Interviewer: The target is the glycerol operon regulatory protein from Streptomyces: MRLLEAVASHEEGAPAKQLAREAGLALPTAYHLLRTLAHEGYLRKEKGLFVLGAAAERLGGSATQQNRRGMITDALQHWRDAIGVPVYFSVYREGEIEVVAVADTPGNPAVAEWADFRETGHAHAIGQCLLAQLDDESRRDHLDRYPAYSITPYTVRDDRSLLRRLNELGRMQPVVERQEYALGTVCAAFPITVGSTAATMAVSLPSHQAGRLLPAARQLQNEVGKLVRTLAFSISI

The starting design is an 83-residue minibinder: MEEYIRELERIKREAKDKQLRSRLQFIINRIRNVPDEYLAHVVSGAIHVLDKMAAREDDPEDRRVIRRFARVLERLLAELESR

Predicted structure:
Amino acid sequence: MRLLEAVASHEEGAPAKQLAREAGLALPTAYHLLRTLAHEGYLRKEKGLFVLGAAAERLGGSATQQNRRGMITDALQHWRDAIGVPVYFSVYREGEIEVVAVADTPGNPAVAEWADFRETGHAHAIGQCLLAQLDDESRRDHLDRYPAYSITPYTVRDDRSLLRRLNELGRMQPVVERQEYALGTVCAAFPITVGSTAATMAVSLPSHQAGRLLPAARQLQNEVGKLVRTLAFSISI
Amino acid sequence: MEEYIRELERIKREAKDKQLRSRLQFIINRIRNVPDEYLAHVVSGAIHVLDKMAAREDDPEDRRVIRRFARVLERLLAELESR
């Protein structure tokens, strides 16, 4: 059930619990989305009920890039808290890996960027997932600018080895990376569709907690899938 | 080993940029804690990363810090490979 359609179907508004149920969302996820949409003016809250706001009525909203980053950051923080691990959103834009937003805590910190993430895409799950989504020409162009080299015993040795791995992996497959960027760390990244832009969501854990990695990645993937479906419908109103 | 670590920590403290100091500290911690069988590989990888960092560093003082740090690791690597 789509969240904004659910709101629109209640002329006098509806409470978050009812909207969550109708949209098929867990209540914490629905509440986070409702707060974000209200913050952006697409909804407003009156006496505990959510109704459509002025921004939804104006249509053609030119939400700034700043506002989109704020929404993404809020969503990541919610998922970080629900799953209990660092969460990353990244894109491949203009030939570069861009880590758009990261949500972590002091007790569960994100992987330290001890080597520049942009230059070491061959070594981390985010980069491998993004590069796997590119065609052969774009992958080779990336590696001409950022050659693959081993920075742990587990990192691929060179460009040829990386390209072979990416070909075997497939374009839209999740990546598990174990200690290839930093010893003691495991990461998982999965592709997501953002228009025509290659994008990924990822989680990380200490390697001694590796058993939690795939469950955490699957939970994040499920939550992201719910949000994408909700946002796609909401934009159409 | 302790002598190398002490020298690396001294050079790290000369870095002006906080992010640079944090990255250098990360390398020190890895070298201190990595199993011996991986040590040469980790040191070699760190040298490569430091070369990239130096090439991008605009501040000549911090660039010099990075290069000095890498040179200490090169000496350590040479010692490890001679064993």

Where do they meet?

Designer: Mostly on target loops, at Ala112 to Asp116, Tyr149 to Tyr154 and around Leu183, with the target's helical Arg118 and Glu119 alongside. The binder faces them with helices 2 and 3 and the connecting loop. All structures and outcomes here are computed predictions, and experiments might show something different.

Interviewer: The first trial combines R23E, R30A, M53I and R56M. What do the original residues do?

Designer: On binder helix 2, Arg23 forms a salt bridge and a backbone hydrogen bond with target Glu113 and rests against Trp114, while Arg30 grazes target Leu183. On helix 3, Met53 brushes target Trp114, and Arg56 pairs with target Glu119. Computed binding goes down sharply, leaving no reliable pose. Removing both salt bridges and putting an acid near Glu113 could explain it, though no single mutation can be blamed.

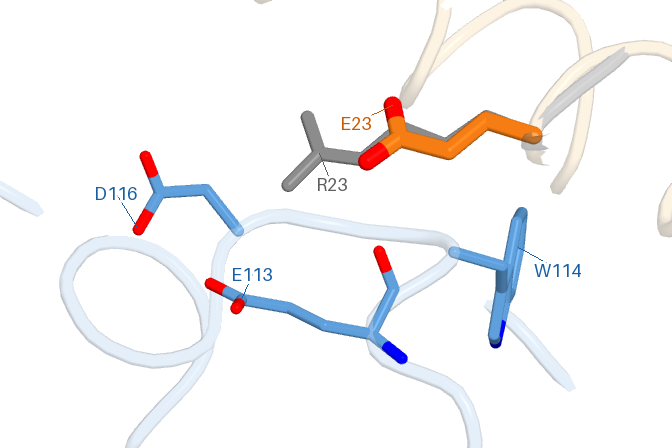
R23E near target Glu113, Trp114 and Asp116, with the variant laid onto the earlier pose; the old side chain is gray, the new one orange and target residues blue. In every panel, a dashed line is a polar contact in that particular model; the text goes by what most predictions agree on, which may be fewer bonds.

Interviewer: What about H41Y?

Designer: His41, on binder helix 3, hydrogen bonds to target Ser150 and the Thr152 backbone, and lies against Thr152 and Pro153. Tyrosine scores far below the starting design. The variant cannot be placed with confidence, but the longer side chain probably cannot reproduce histidine's hydrogen bonds in that space.

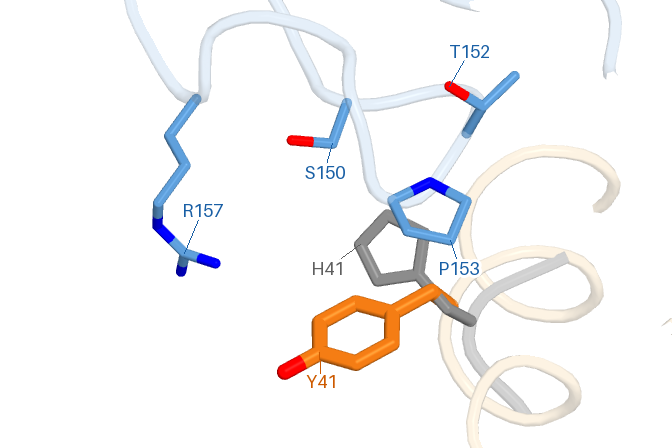
H41Y beside target Ser150, Thr152, Pro153 and Arg157.

Interviewer: And G45M, a turn further along that helix?

Designer: Gly45 makes only faint contact with target Ser150 and Ile151. The calculation strongly disfavors methionine and gives no dependable pose. The helix may run too close to the target loop to admit a long side chain.

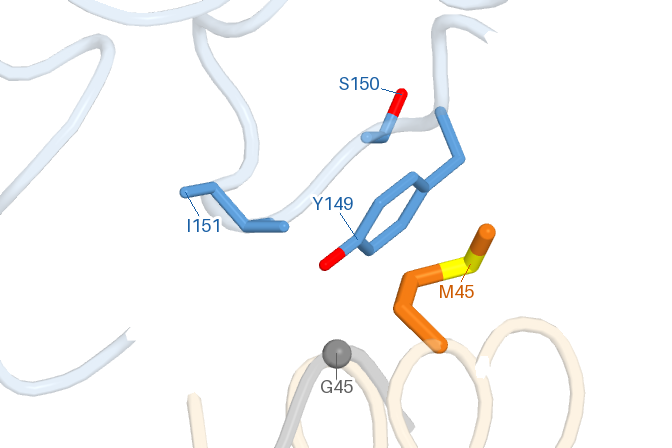
G45M beside target Tyr149, Ser150 and Ile151.

Interviewer: What does R56A do?

Designer: Binder Arg56 lies against target Glu119 and forms a salt bridge with it, but also sits near the like charge of target Arg118. With alanine, the design is predicted to bind more weakly. Its pose is uncertain, but the result suggests that the attraction outweighs the repulsion.

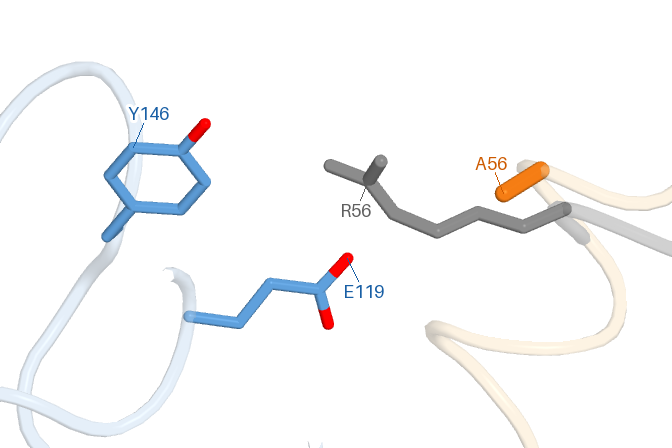
R56A with target Glu119 and Tyr146.

Interviewer: How does Y38R fare in the binder's connecting loop?

Designer: Tyr38 rests on target Pro153 and hydrogen bonds to Tyr154. Arginine scores far below the start, which remains the running best. There is no trustworthy pose to inspect, but aromatic rings pack well against proline, and a flexible, charged chain may be a poor substitute.

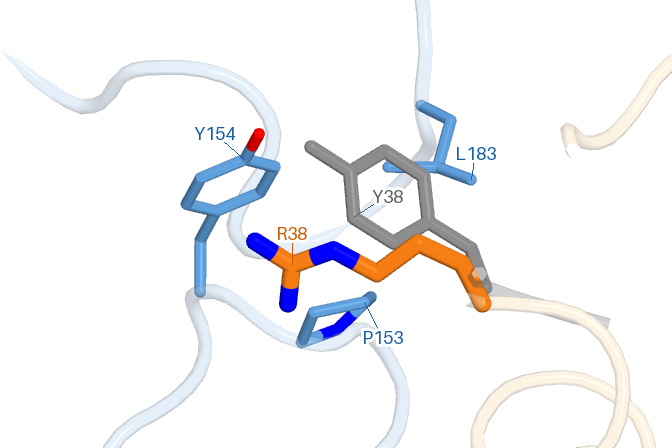
Y38R near target Pro153, Tyr154 and Leu183, with the variant laid onto the earlier pose.

Interviewer: What happens with R30M?

Designer: Arg30, on binder helix 2, only skims target Leu183. Computed binding goes up, and R30M enters the running best. Methionine settles against target Trp114, while binder Val34 gains contact with Leu183. An uncharged, greasy side chain probably suits this hydrophobic patch better than arginine.

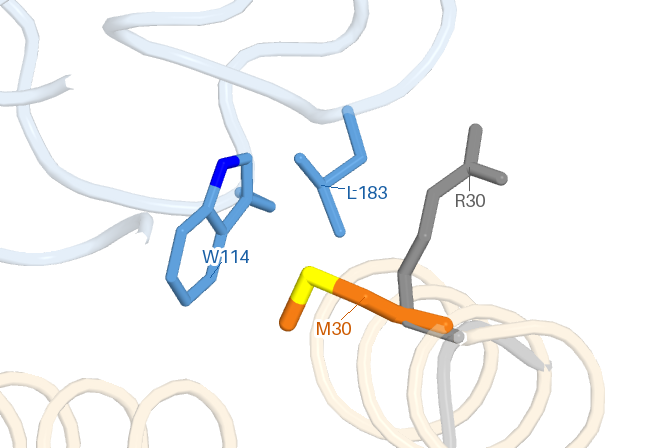
R30M with target Trp114 and Leu183.

Interviewer: With Met30 in place, what about D58S?

Designer: Asp58 sits in a binder loop with no lasting target contact. The variant scores about level with the running best and is not kept. Serine does not engage the target either, which likely explains the indifference.

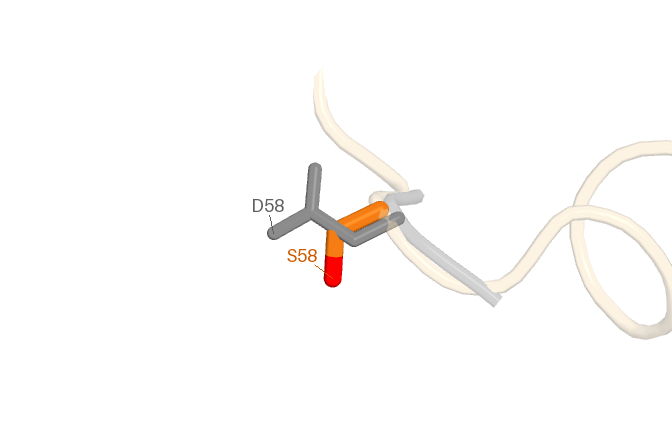
D58S, with no target residue close enough to draw.

Interviewer: K52R trades one positive side chain for another. How does it compare?

Designer: Lys52, on binder helix 3, hardly reaches target Glu119. Arginine is favored by the calculation and carried forward. It forms a salt bridge with Glu119, joining binder Arg56. Its longer reach and broad charged tip plausibly close a gap that lysine leaves open.

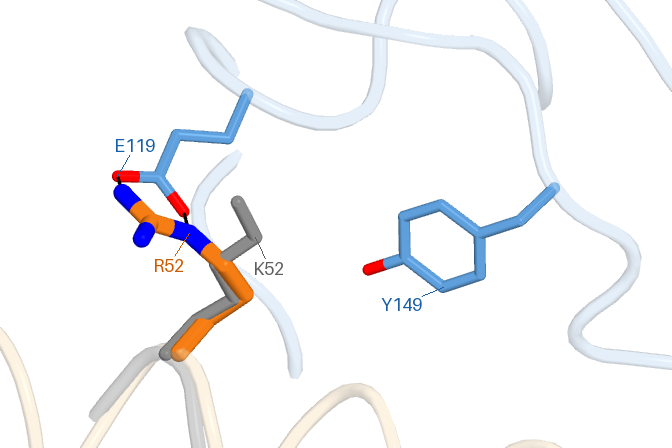
K52R with target Glu119 and Tyr149.

Interviewer: And V42I?

Designer: Val42, also on binder helix 3, touches target Pro153. The isoleucine version is predicted to bind more tightly and becomes the running best. Ile42 keeps that contact and adds target Thr152 and Leu183, so its extra carbon appears to fill space between two target loops. Binder Arg52 also nestles against target Glu119, although binder Val34 and Arg56 lose their packing against target Leu183 and Asp116, respectively.

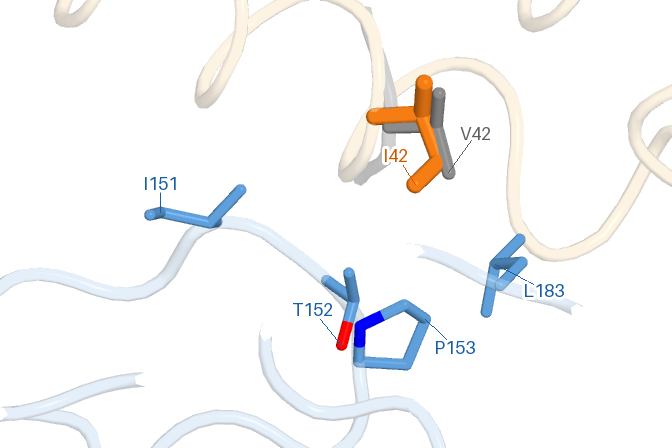
V42I among target Ile151, Thr152, Pro153 and Leu183.

Interviewer: What comes of S22K?

Designer: Ser22 is on binder helix 2 but has no consistent partner on the target. Computed binding is essentially unchanged, so serine stays. Lysine finds no partner either, suggesting that added positive charge does little unless it reaches an acidic group.

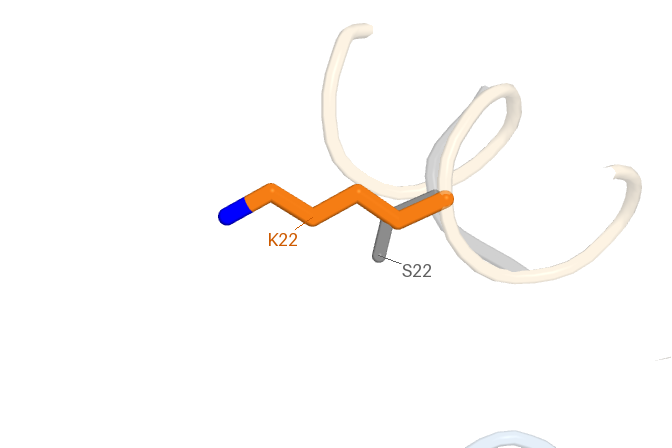
S22K, with no target residue near enough to show.

Interviewer: The next trial groups V34A, Y38H, V49I and F69A. Where do they sit?

Designer: In the binder loop, Val34 brushes target Leu183, and Tyr38 meets target Pro153 and Tyr154. Val49, on helix 3, lies against target Trp114, Ala115 and Tyr149, while Phe69, on helix 4, makes no regular target contact. The combination scores far below the running best.

Ala34 loses touch with the target, His38 keeps Pro153 without the Tyr154 hydrogen bond, Ile49 adds target Ile151, and Ala69 stays out of contact. Binder Arg52 also loses its packing against target Glu119. Crowding at position 49 or lost bulk at 34 might be responsible, but this trial cannot separate the mutations.

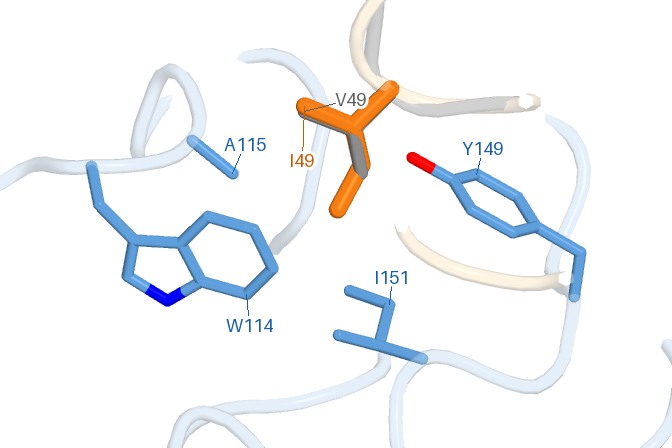
V49I with target Trp114, Ala115, Tyr149 and Ile151, with the old binder laid onto the new pose.

Interviewer: What about V34Y by itself?

Designer: Binder Val34 has just that glancing contact with target Leu183. Computed binding goes down steeply. Tyrosine does pack against Leu183, but binder Tyr38 and His41 lose their hydrogen bonds to target Tyr154 and Ser150, and binder Ile42 leaves target Thr152. The bulky ring seems to make its own contact by displacing its neighbors.

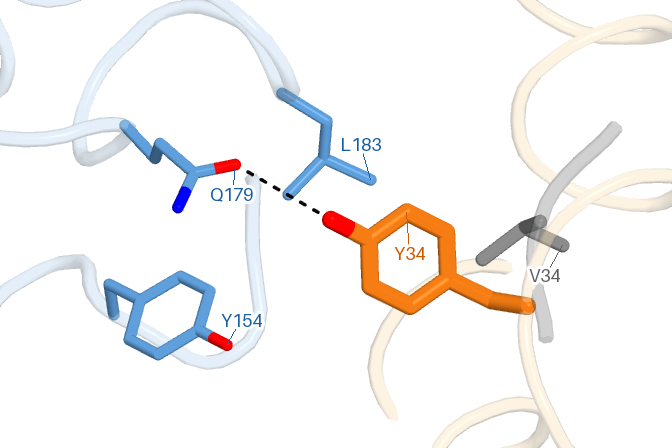
V34Y with target Tyr154, Gln179 and Leu183.

Interviewer: And Y38H alone?

Designer: Binder Tyr38 offers a ring to target Pro153 and a hydrogen bond to target Tyr154. Histidine scores about the same, so the running best keeps tyrosine. His38 retains the proline contact without the hydrogen bond, which suggests that the ring matters more. It also means Y38H alone does not account for the drop seen alongside V34A, V49I and F69A.

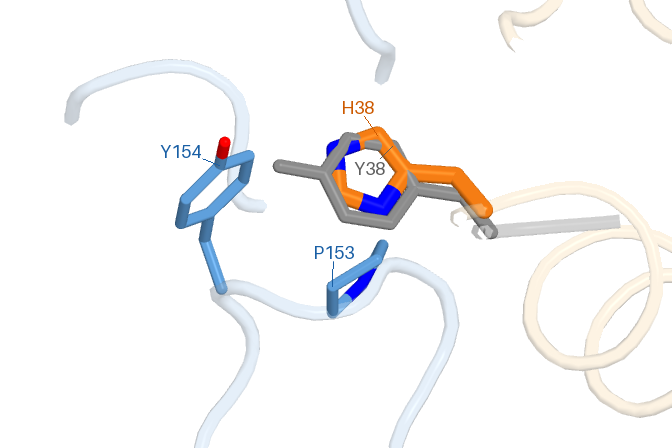
Y38H beside target Pro153 and Tyr154.

Interviewer: How do Y38D, I42A, R52L and R56V do together?

Designer: Binder Tyr38 and Ile42 share target Pro153, with Ile42 also reaching Thr152 and Leu183, and both arginines pair with target Glu119. This set is heavily disfavored by the calculation, and no credible pose emerges. It probably strips away too much at once: a ring, hydrophobic bulk and the charges facing Glu119.

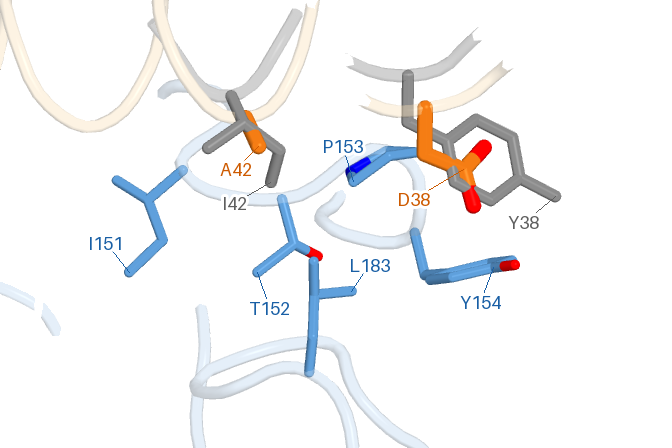
I42A and Y38D with target Ile151, Thr152, Pro153, Tyr154 and Leu183.

Interviewer: What about R23K, Y38F, I42L and R56I?

Designer: Binder Arg23 and Arg56 form salt bridges with target Glu113 and Glu119, while Tyr38 and Ile42 cover the area around target Pro153. The variant is predicted to bind far more weakly. Lys23 keeps only target Trp114, Phe38 only Pro153, and Leu42 only Leu183. Ile56 scarcely reaches target Asp116 and Glu119, and binder Arg52 loses its packing against Glu119. Binder Phe26 gains target Ala182, and binder Met30 and Val34 gain Leu183, but these additions apparently cannot offset the losses, which include two salt bridges.

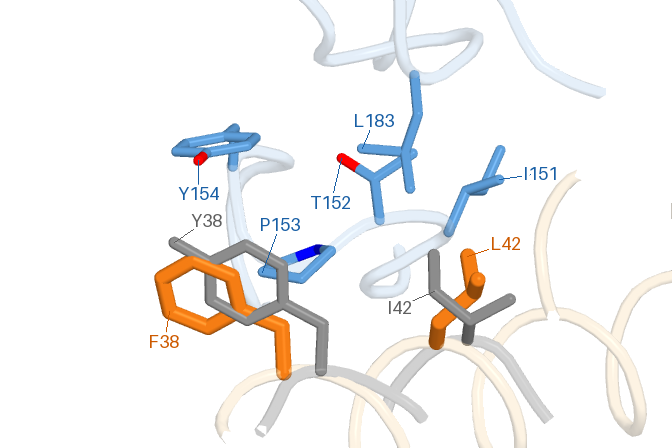
I42L and Y38F with target Ile151, Thr152, Pro153, Tyr154 and Leu183.

Interviewer: And F26N, Y38H, G45A and F69A?

Designer: Phe26, on binder helix 2, lies against target Ala112 and Trp114. Binder Tyr38 meets target Pro153 and Tyr154, Gly45 skims target Tyr149 to Ile151, and Phe69 has no regular target partner. Computed binding goes up, and all four mutations are kept.

Asn26 preserves the old contacts and adds target Glu113, including a hydrogen bond to its backbone. His38 touches target Pro153 and Leu183, Ala45 meets target Ile151, and Ala69 remains off the interface. Binder Arg23 and Met30 gain packing against target Glu113 and Ala182, while binder His41, Val49 and Arg52 lose it against target Ser150, Tyr149 and Glu119, respectively. The new hydrogen bond may help, as may a methyl group fitting where methionine seemingly cannot, but neither is tested alone.

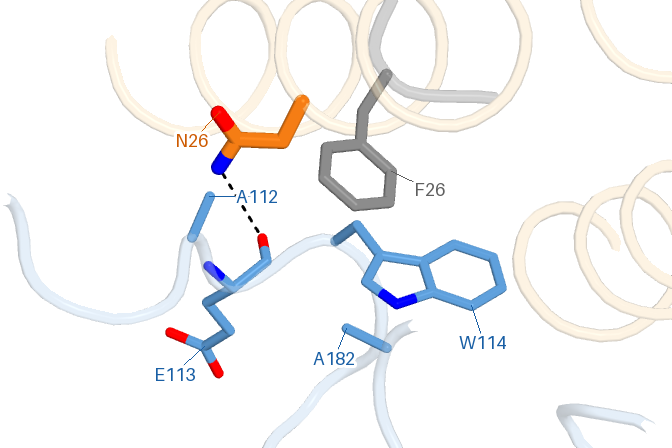
F26N with target Ala112, Glu113, Trp114 and Ala182.

Interviewer: Which design comes out best overall?

Designer: That one, which scores far above the start and has a confidently predicted interface. It carries F26N, R30M, Y38H, V42I, G45A, K52R and F69A: MEEYIRELERIKREAKDKQLRSRLQNIINMIRNVPDEHLAHIVSAAIHVLDRMAAREDDPEDRRVIRRAARVLERLLAELESR

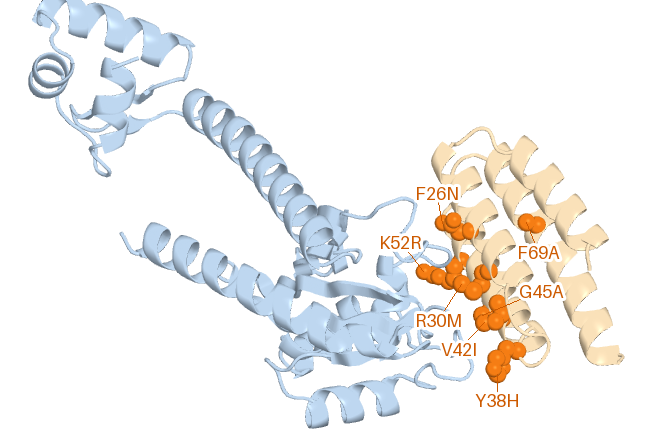
The whole final complex, with the target pale blue, the binder pale orange and side chains that differ from the start as orange spheres.

Interviewer: So what does this target want from a binder?

Designer: The predictions favor closely fitted packing flanked by salt bridges. On the binder, that means Arg23 facing target Glu113, and Arg52 and Arg56 facing target Glu119, with Arg56 also reaching Asp116. Hydrophobic Ile27 and Met30 cover target Trp114, and Asn26 can hydrogen bond to the target backbone beside it.

Along the target's Tyr149 to Tyr154 loop, they favor a tyrosine or histidine ring at binder position 38, histidine at 41 for its hydrogen bonds, isoleucine at 42 and something small at 45. Binder His48 and Val49 complete the surface against target Tyr149 and Ala115. They disfavor tyrosine at 34 or 41, a long side chain at 45, arginine at 38 and removal of the salt-bridging arginines, while charge changes away from the interface make little computed difference.